# A nanobody against histone deacetylase 6

An aspartate in a surface loop of histone deacetylase 6 lay at the centre of this binding site, offering a negative charge amid aromatic side chains. The binder was a nanobody, numbered here sequentially along its chain, as is the target.

Target sequence: MAKCDHSEAVQPVPESGVNVSASCEDCGNMDENWVCLHCYKTLCGRFAKEHMLQHSSAAGHQVVLSAADLSTWCYGCDSYVDNDKTQAAKDSAHASKFGN

Starting nanobody: QVQLVESGGGLVQAGGSLRLSCAASGSIFKITFMGWYRQAPGKQRELVAVIEGMERTFYADSVEGRSTISSDNAKNTVYLQLSSLKPEDTAVYYCNAIARLLSNPLRVRNYWGQGTQVTVSS

The aspartate, Asp69, met the nanobody's CDR1 and CDR3 loops. CDR3 also reached the target's Glu32, Trp34, Phe47, Trp73 and Tyr80, while CDR2 faced the helix bearing His94 and Phe98. All structures and outcomes here were computed predictions, with nothing measured in a laboratory. Each variant was built on the best design so far and compared with it.

## Phe58Gln

Swapping Phe58 in CDR2 for glutamine was predicted to be neutral. The ring had rested against the target's His94 and Asn100, whereas the amide hydrogen-bonded to Asn100. A polar contact apparently made up for the lost packing, and the starting design stayed.

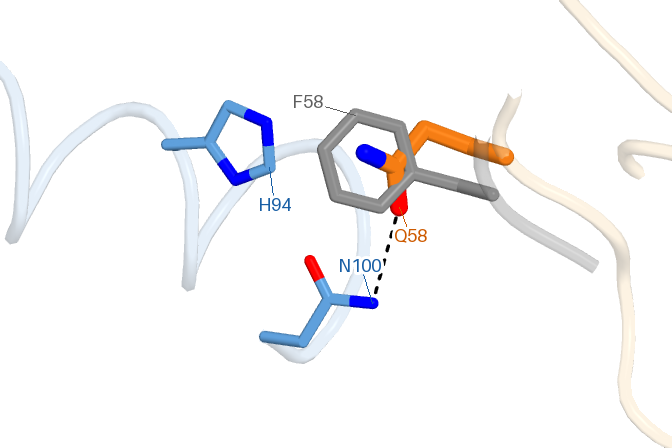
Phe58Gln beside the target's His94 and Asn100, with the old side chain in gray, the new in orange and target residues in blue. Throughout, dashed lines are the polar contacts of just the one model drawn; the description keeps to bonds found in a majority of the models.

## Arg100Tyr

With tyrosine replacing Arg100 in CDR3, the design ranked lower. Arginine had formed a salt bridge with the target's Asp69, hydrogen-bonded to Ser71 and lain against Tyr80. The variant could not be placed reliably, but loss of the positive charge was a plausible cause.

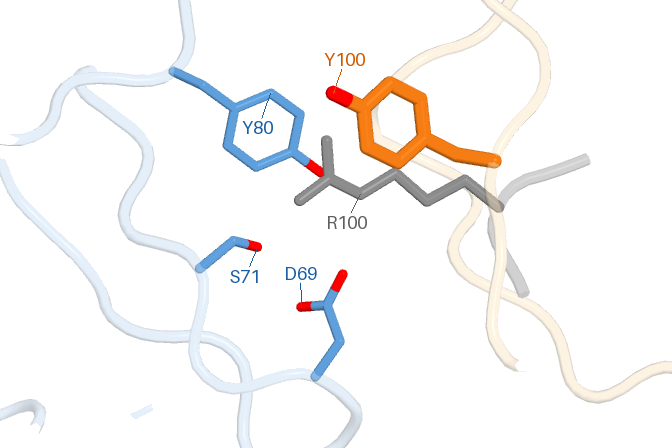
Arg100Tyr with the target's Asp69, Ser71 and Tyr80.

## Arg100Phe

Phenylalanine at the same position was predicted to weaken binding greatly. Again no dependable binding mode emerged. A plain aromatic ring can neither pair with the target's Asp69 nor replace the hydrogen bond to Ser71.

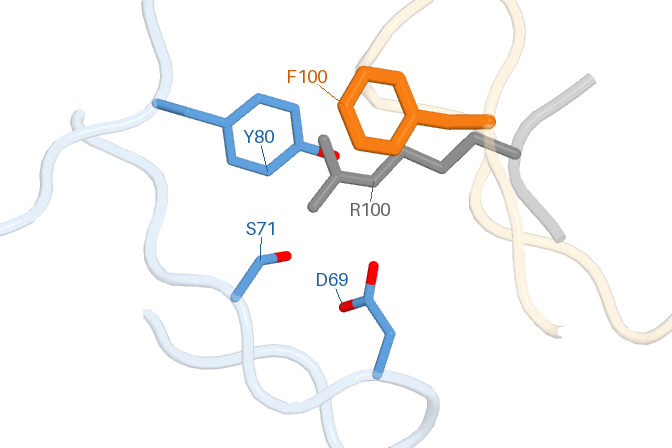
Arg100Phe near Asp69, Ser71 and Tyr80 of the target.

## Arg100Val

Predicted affinity decreased with Arg100Val, and the modelled complex was uncertain. Valine is small as well as uncharged, so ring bulk alone seemed unlikely to explain the preceding losses.

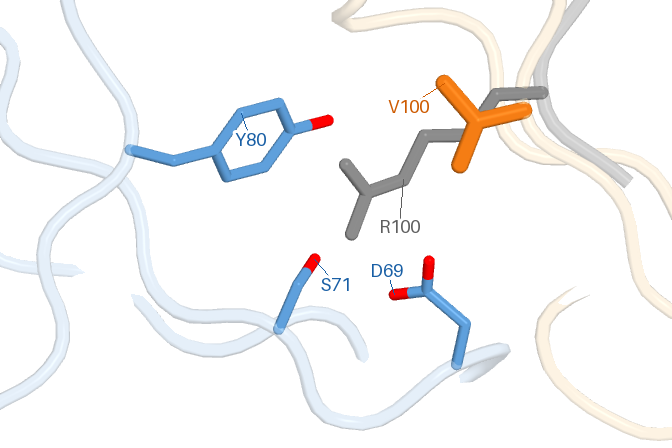
Arg100Val alongside target residues Asp69, Ser71 and Tyr80.

## Arg100Lys

The Arg100Lys variant ranked higher and became the best design so far. Lysine preserved the salt bridge to the target's Asp69, the hydrogen bond to Ser71 and the packing on Tyr80, while the binder's Leu106 gained contact with the target's Arg46. This supported a need for a positive charge on a long stem, though it did not show why lysine surpassed arginine.

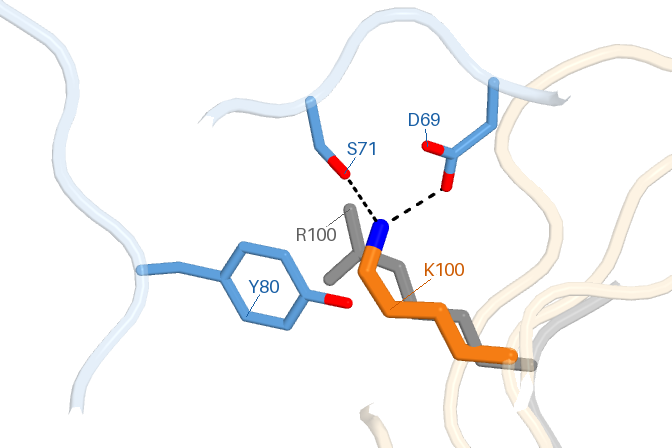
Arg100Lys and the target's Asp69, Ser71 and Tyr80.

## Thr32His + Phe33Tyr + Leu106Ile

Together, Thr32His and Phe33Tyr in CDR1 and Leu106Ile in CDR3 were predicted to be strongly deleterious. Thr32 had hydrogen-bonded to the target's Asp69, Phe33 had touched Asp69, Leu70 and Phe98, and Leu106 had sat against Trp34, Arg46 and Trp73. With no trustworthy structure for the variant, the loss could not be assigned to any one swap, and all were dropped.

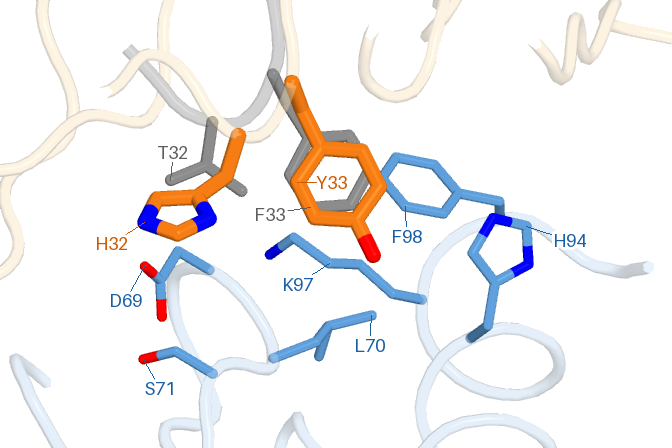
Thr32His + Phe33Tyr amid the target's Asp69, Leu70, Ser71, His94, Lys97 and Phe98.

## Val108Ile

Val108Ile in CDR3 was predicted to strengthen binding and was carried forward. Like valine, isoleucine packed against the target's Trp34, Ala68 and Asp69, and elsewhere the binder's Phe33 regained contact with the target's Lys97. The extra carbon probably filled the same space more snugly.

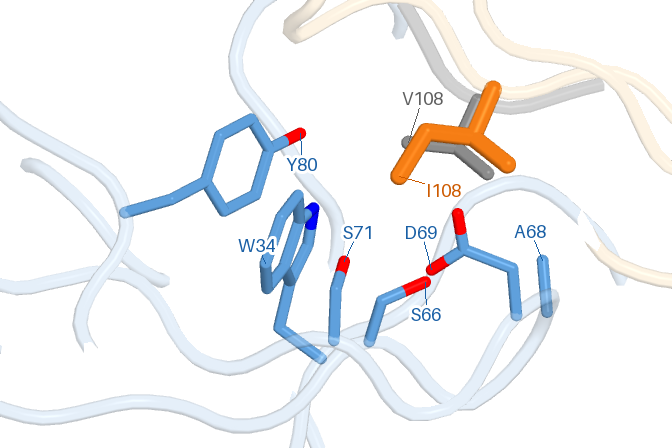
Val108Ile among the target's Trp34, Ser66, Ala68, Asp69, Ser71 and Tyr80.

## Leu106Val

Shortening Leu106 to valine left the ranking about the same, and leucine was retained. Valine gave up the target's Trp34, Arg46 and Trp73 and only grazed Phe47 and Tyr80. The binder's Lys100 and Pro105 lost their hydrogen bonds to the target's Ser71 and Tyr80, and its Asn104 left the target's Phe47. Pro105 settled against Arg46 and Phe47 instead, which may have compensated.

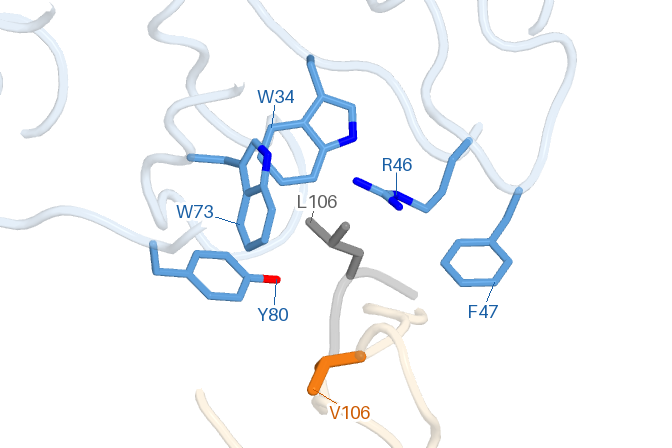
Leu106Val with the target's Trp34, Arg46, Phe47, Trp73 and Tyr80.

## Val50Tyr

Tyrosine in place of Val50 in CDR2 was inferior by the score. It kept valine's contact with the target's Phe98 and even added a hydrogen bond to His94. The contacts did not account for the decline, although the large ring may have been difficult to accommodate.

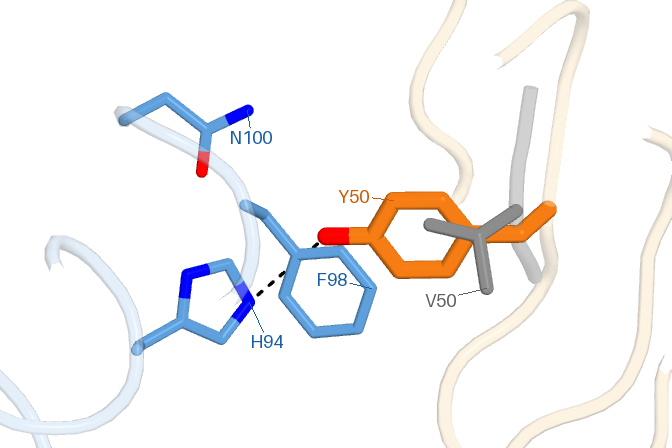
Val50Tyr facing the target's His94, Phe98 and Asn100.

## Phe58Asn

Predicted affinity was essentially unchanged by Phe58Asn, which was not adopted. Packing on the target's Asn100 gave way to a hydrogen bond, and the binder's Glu52 gained packing against the target's His94. As with glutamine, this position seemed to accept an amide as readily as a ring.

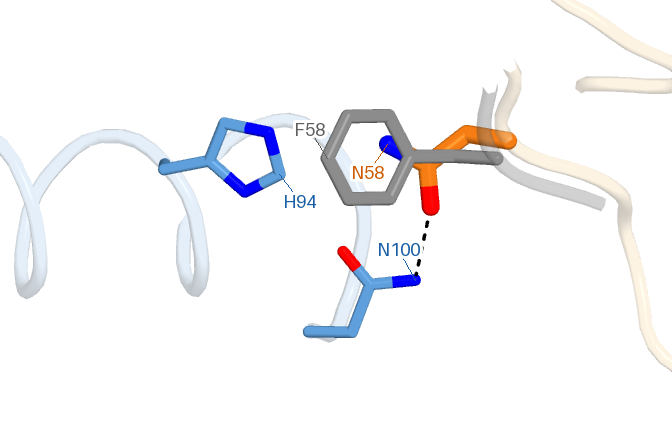
Phe58Asn next to the target's His94 and Asn100.

## Phe33Trp

Enlarging Phe33 to tryptophan was predicted to weaken binding. The indole hydrogen-bonded to the backbone of the target's Asp69 and still touched Asp69, Leu70 and Phe98. However, it lost Lys97, and the binder's Leu106 parted from the target's Arg46. The added bulk may have disturbed the fit more than the new bond helped.

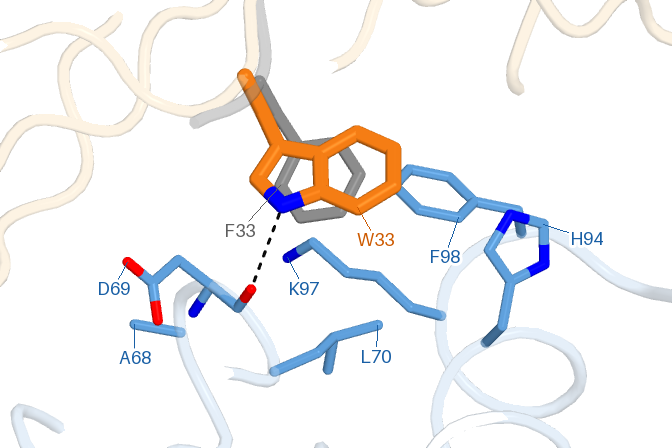
Phe33Trp among the target's Ala68, Asp69, Leu70, His94, Lys97 and Phe98.

## Val50Ile

The Val50Ile variant ranked about level with the best design so far, so valine remained. Both side chains lay against the target's Phe98, and the extra carbon found no new partner. A compact hydrophobic residue appeared sufficient here.

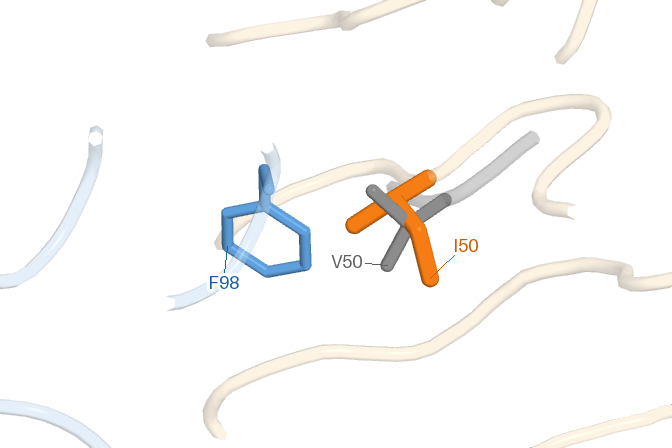
Val50Ile against the target's Phe98.

## Lys100Leu

Predicted affinity fell sharply with Lys100Leu. Leucine lost the salt bridge to the target's Asp69 and the hydrogen bond to Ser71, and scarcely reached Tyr80. The binder's Phe33 also lost contact with the target's Lys97. A hydrocarbon side chain evidently could not stand in for one with a charged tip.

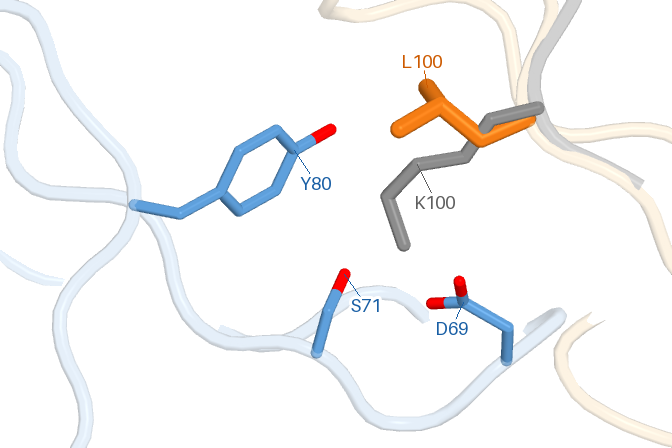
Lys100Leu with target residues Asp69, Ser71 and Tyr80.

## Glu52Ala + Lys100Val + Asn104Gly

Combining Glu52Ala in CDR2 with Lys100Val and Asn104Gly in CDR3 gave a design that ranked far lower. The swaps removed the side chains that had hydrogen-bonded to the target's His94, paired with Asp69 and touched Phe47, respectively, and the variant's placement was unreliable. Valine at position 100 had already fared poorly alone, but each swap's share here was unknown.

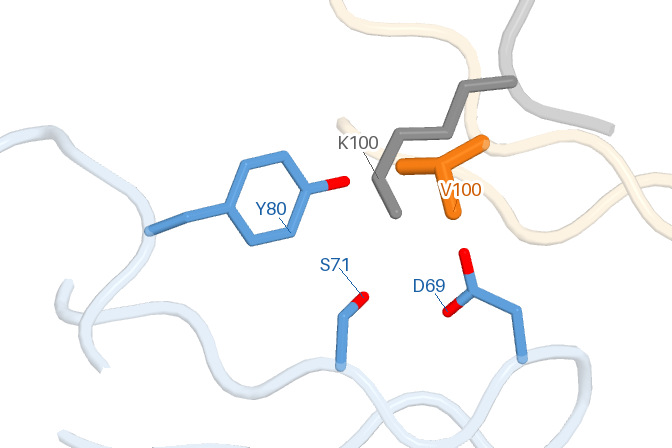
Lys100Val near the target's Asp69, Ser71 and Tyr80, with the variant laid onto the earlier design's pose.

## Thr32Ser + Phe33Ile + Arg107Ile

The combination of Thr32Ser and Phe33Ile in CDR1 with Arg107Ile in CDR3 was predicted to be beneficial, and it became the best design so far. Serine kept threonine's hydrogen bond and packing with the target's Asp69. Ile33 held Asp69 and Phe98 but released Leu70 and Lys97. Ile107 gave up arginine's salt bridge to the target's Glu32 and its contact with Phe47, merely brushing Glu32 and Arg46.

Elsewhere, the binder's Pro105 and Arg109 gained packing on the target's Tyr80 and Phe47, respectively, while Asn104 lost Phe47 and Leu106 lost Arg46. These mixed changes did not clearly explain the gain, and no single swap could be credited.

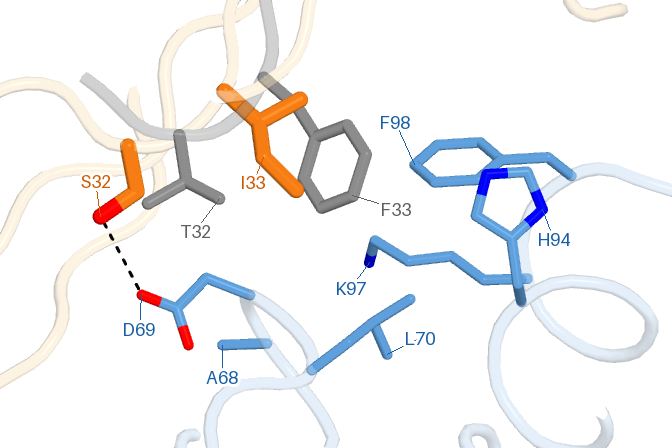
Thr32Ser + Phe33Ile beside the target's Ala68, Asp69, Leu70, His94, Lys97 and Phe98.

## Asn104Asp

Predicted affinity increased with Asn104Asp in CDR3, and the swap was kept. Asparagine had made only glancing contact with the target's Arg46, whereas aspartate packed against it and formed a salt bridge. The binder's Leu106 also returned to Arg46, and the backbone of its Asn110 hydrogen-bonded to the target's Glu32. Since the two side chains are similar in shape, the complementary charge was the likely cause.

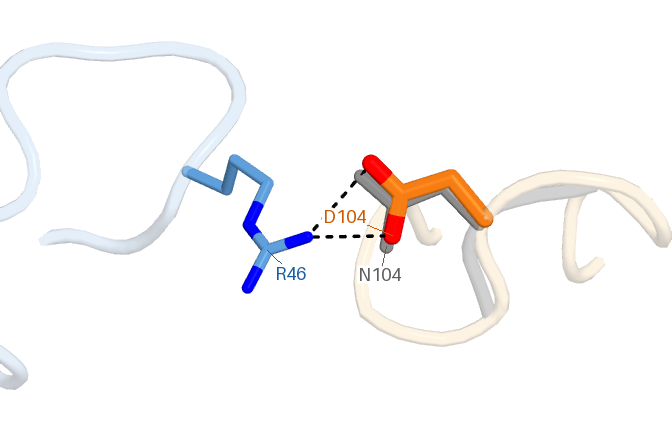
Asn104Asp beside the target's Arg46.

## Lys100Asn

Lys100Asn was predicted to be deleterious, and lysine stayed. The binder's asparagine hydrogen-bonded to the target's Tyr80 but lost the bonds to Asp69 and Ser71. Ile107 gained contact with the target's Phe47, while Pro105 lost its packing on Tyr80. Polarity without lysine's charge and reach seemed insufficient.

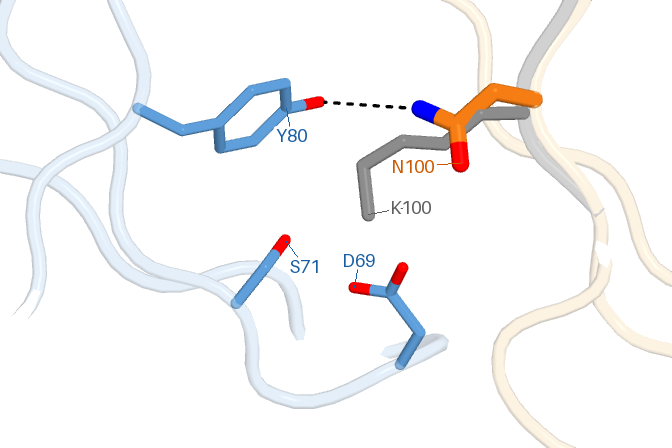
Lys100Asn with Asp69, Ser71 and Tyr80 of the target.

## The resulting design

The best design overall carried Thr32Ser + Phe33Ile + Arg100Lys + Asn104Asp + Arg107Ile + Val108Ile. It ranked far higher than the starting nanobody, and its interface was predicted with confidence.

Final nanobody: QVQLVESGGGLVQAGGSLRLSCAASGSIFKISIMGWYRQAPGKQRELVAVIEGMERTFYADSVEGRSTISSDNAKNTVYLQLSSLKPEDTAVYYCNAIAKLLSDPLIIRNYWGQGTQVTVSS

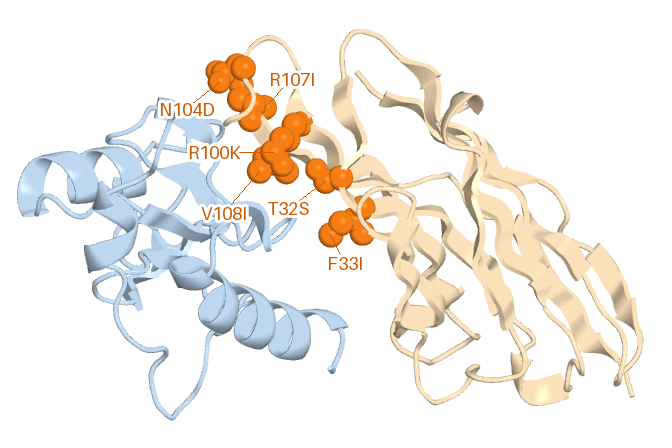
The whole final complex, with the target in pale blue, the binder in pale orange and side chains that differ from the start as orange spheres.

## What the target wants from a binder

Above all, the predictions favored a long, positively charged side chain at binder position 100, with lysine ahead of arginine, to engage the target's Asp69, Ser71 and Tyr80. Every uncharged replacement ranked lower. They also favored aspartate at 104 opposite the target's Arg46, and isoleucine at 108 against Trp34 and Asp69. The binder's Arg109 paired with the target's Glu32 in both the starting and final models but was never varied.

Compact side chains suited the approach to the target's Asp69 and Phe98. Valine or isoleucine served at binder position 50, while serine at 32 and isoleucine at 33 were favored as a set with isoleucine at 107. Position 58 tolerated phenylalanine or an amide, and 106 leucine or valine. The predictions argued against removing the charge at 100 and against tryptophan at 33 or tyrosine at 50, where even a new hydrogen bond came with a lower ranking.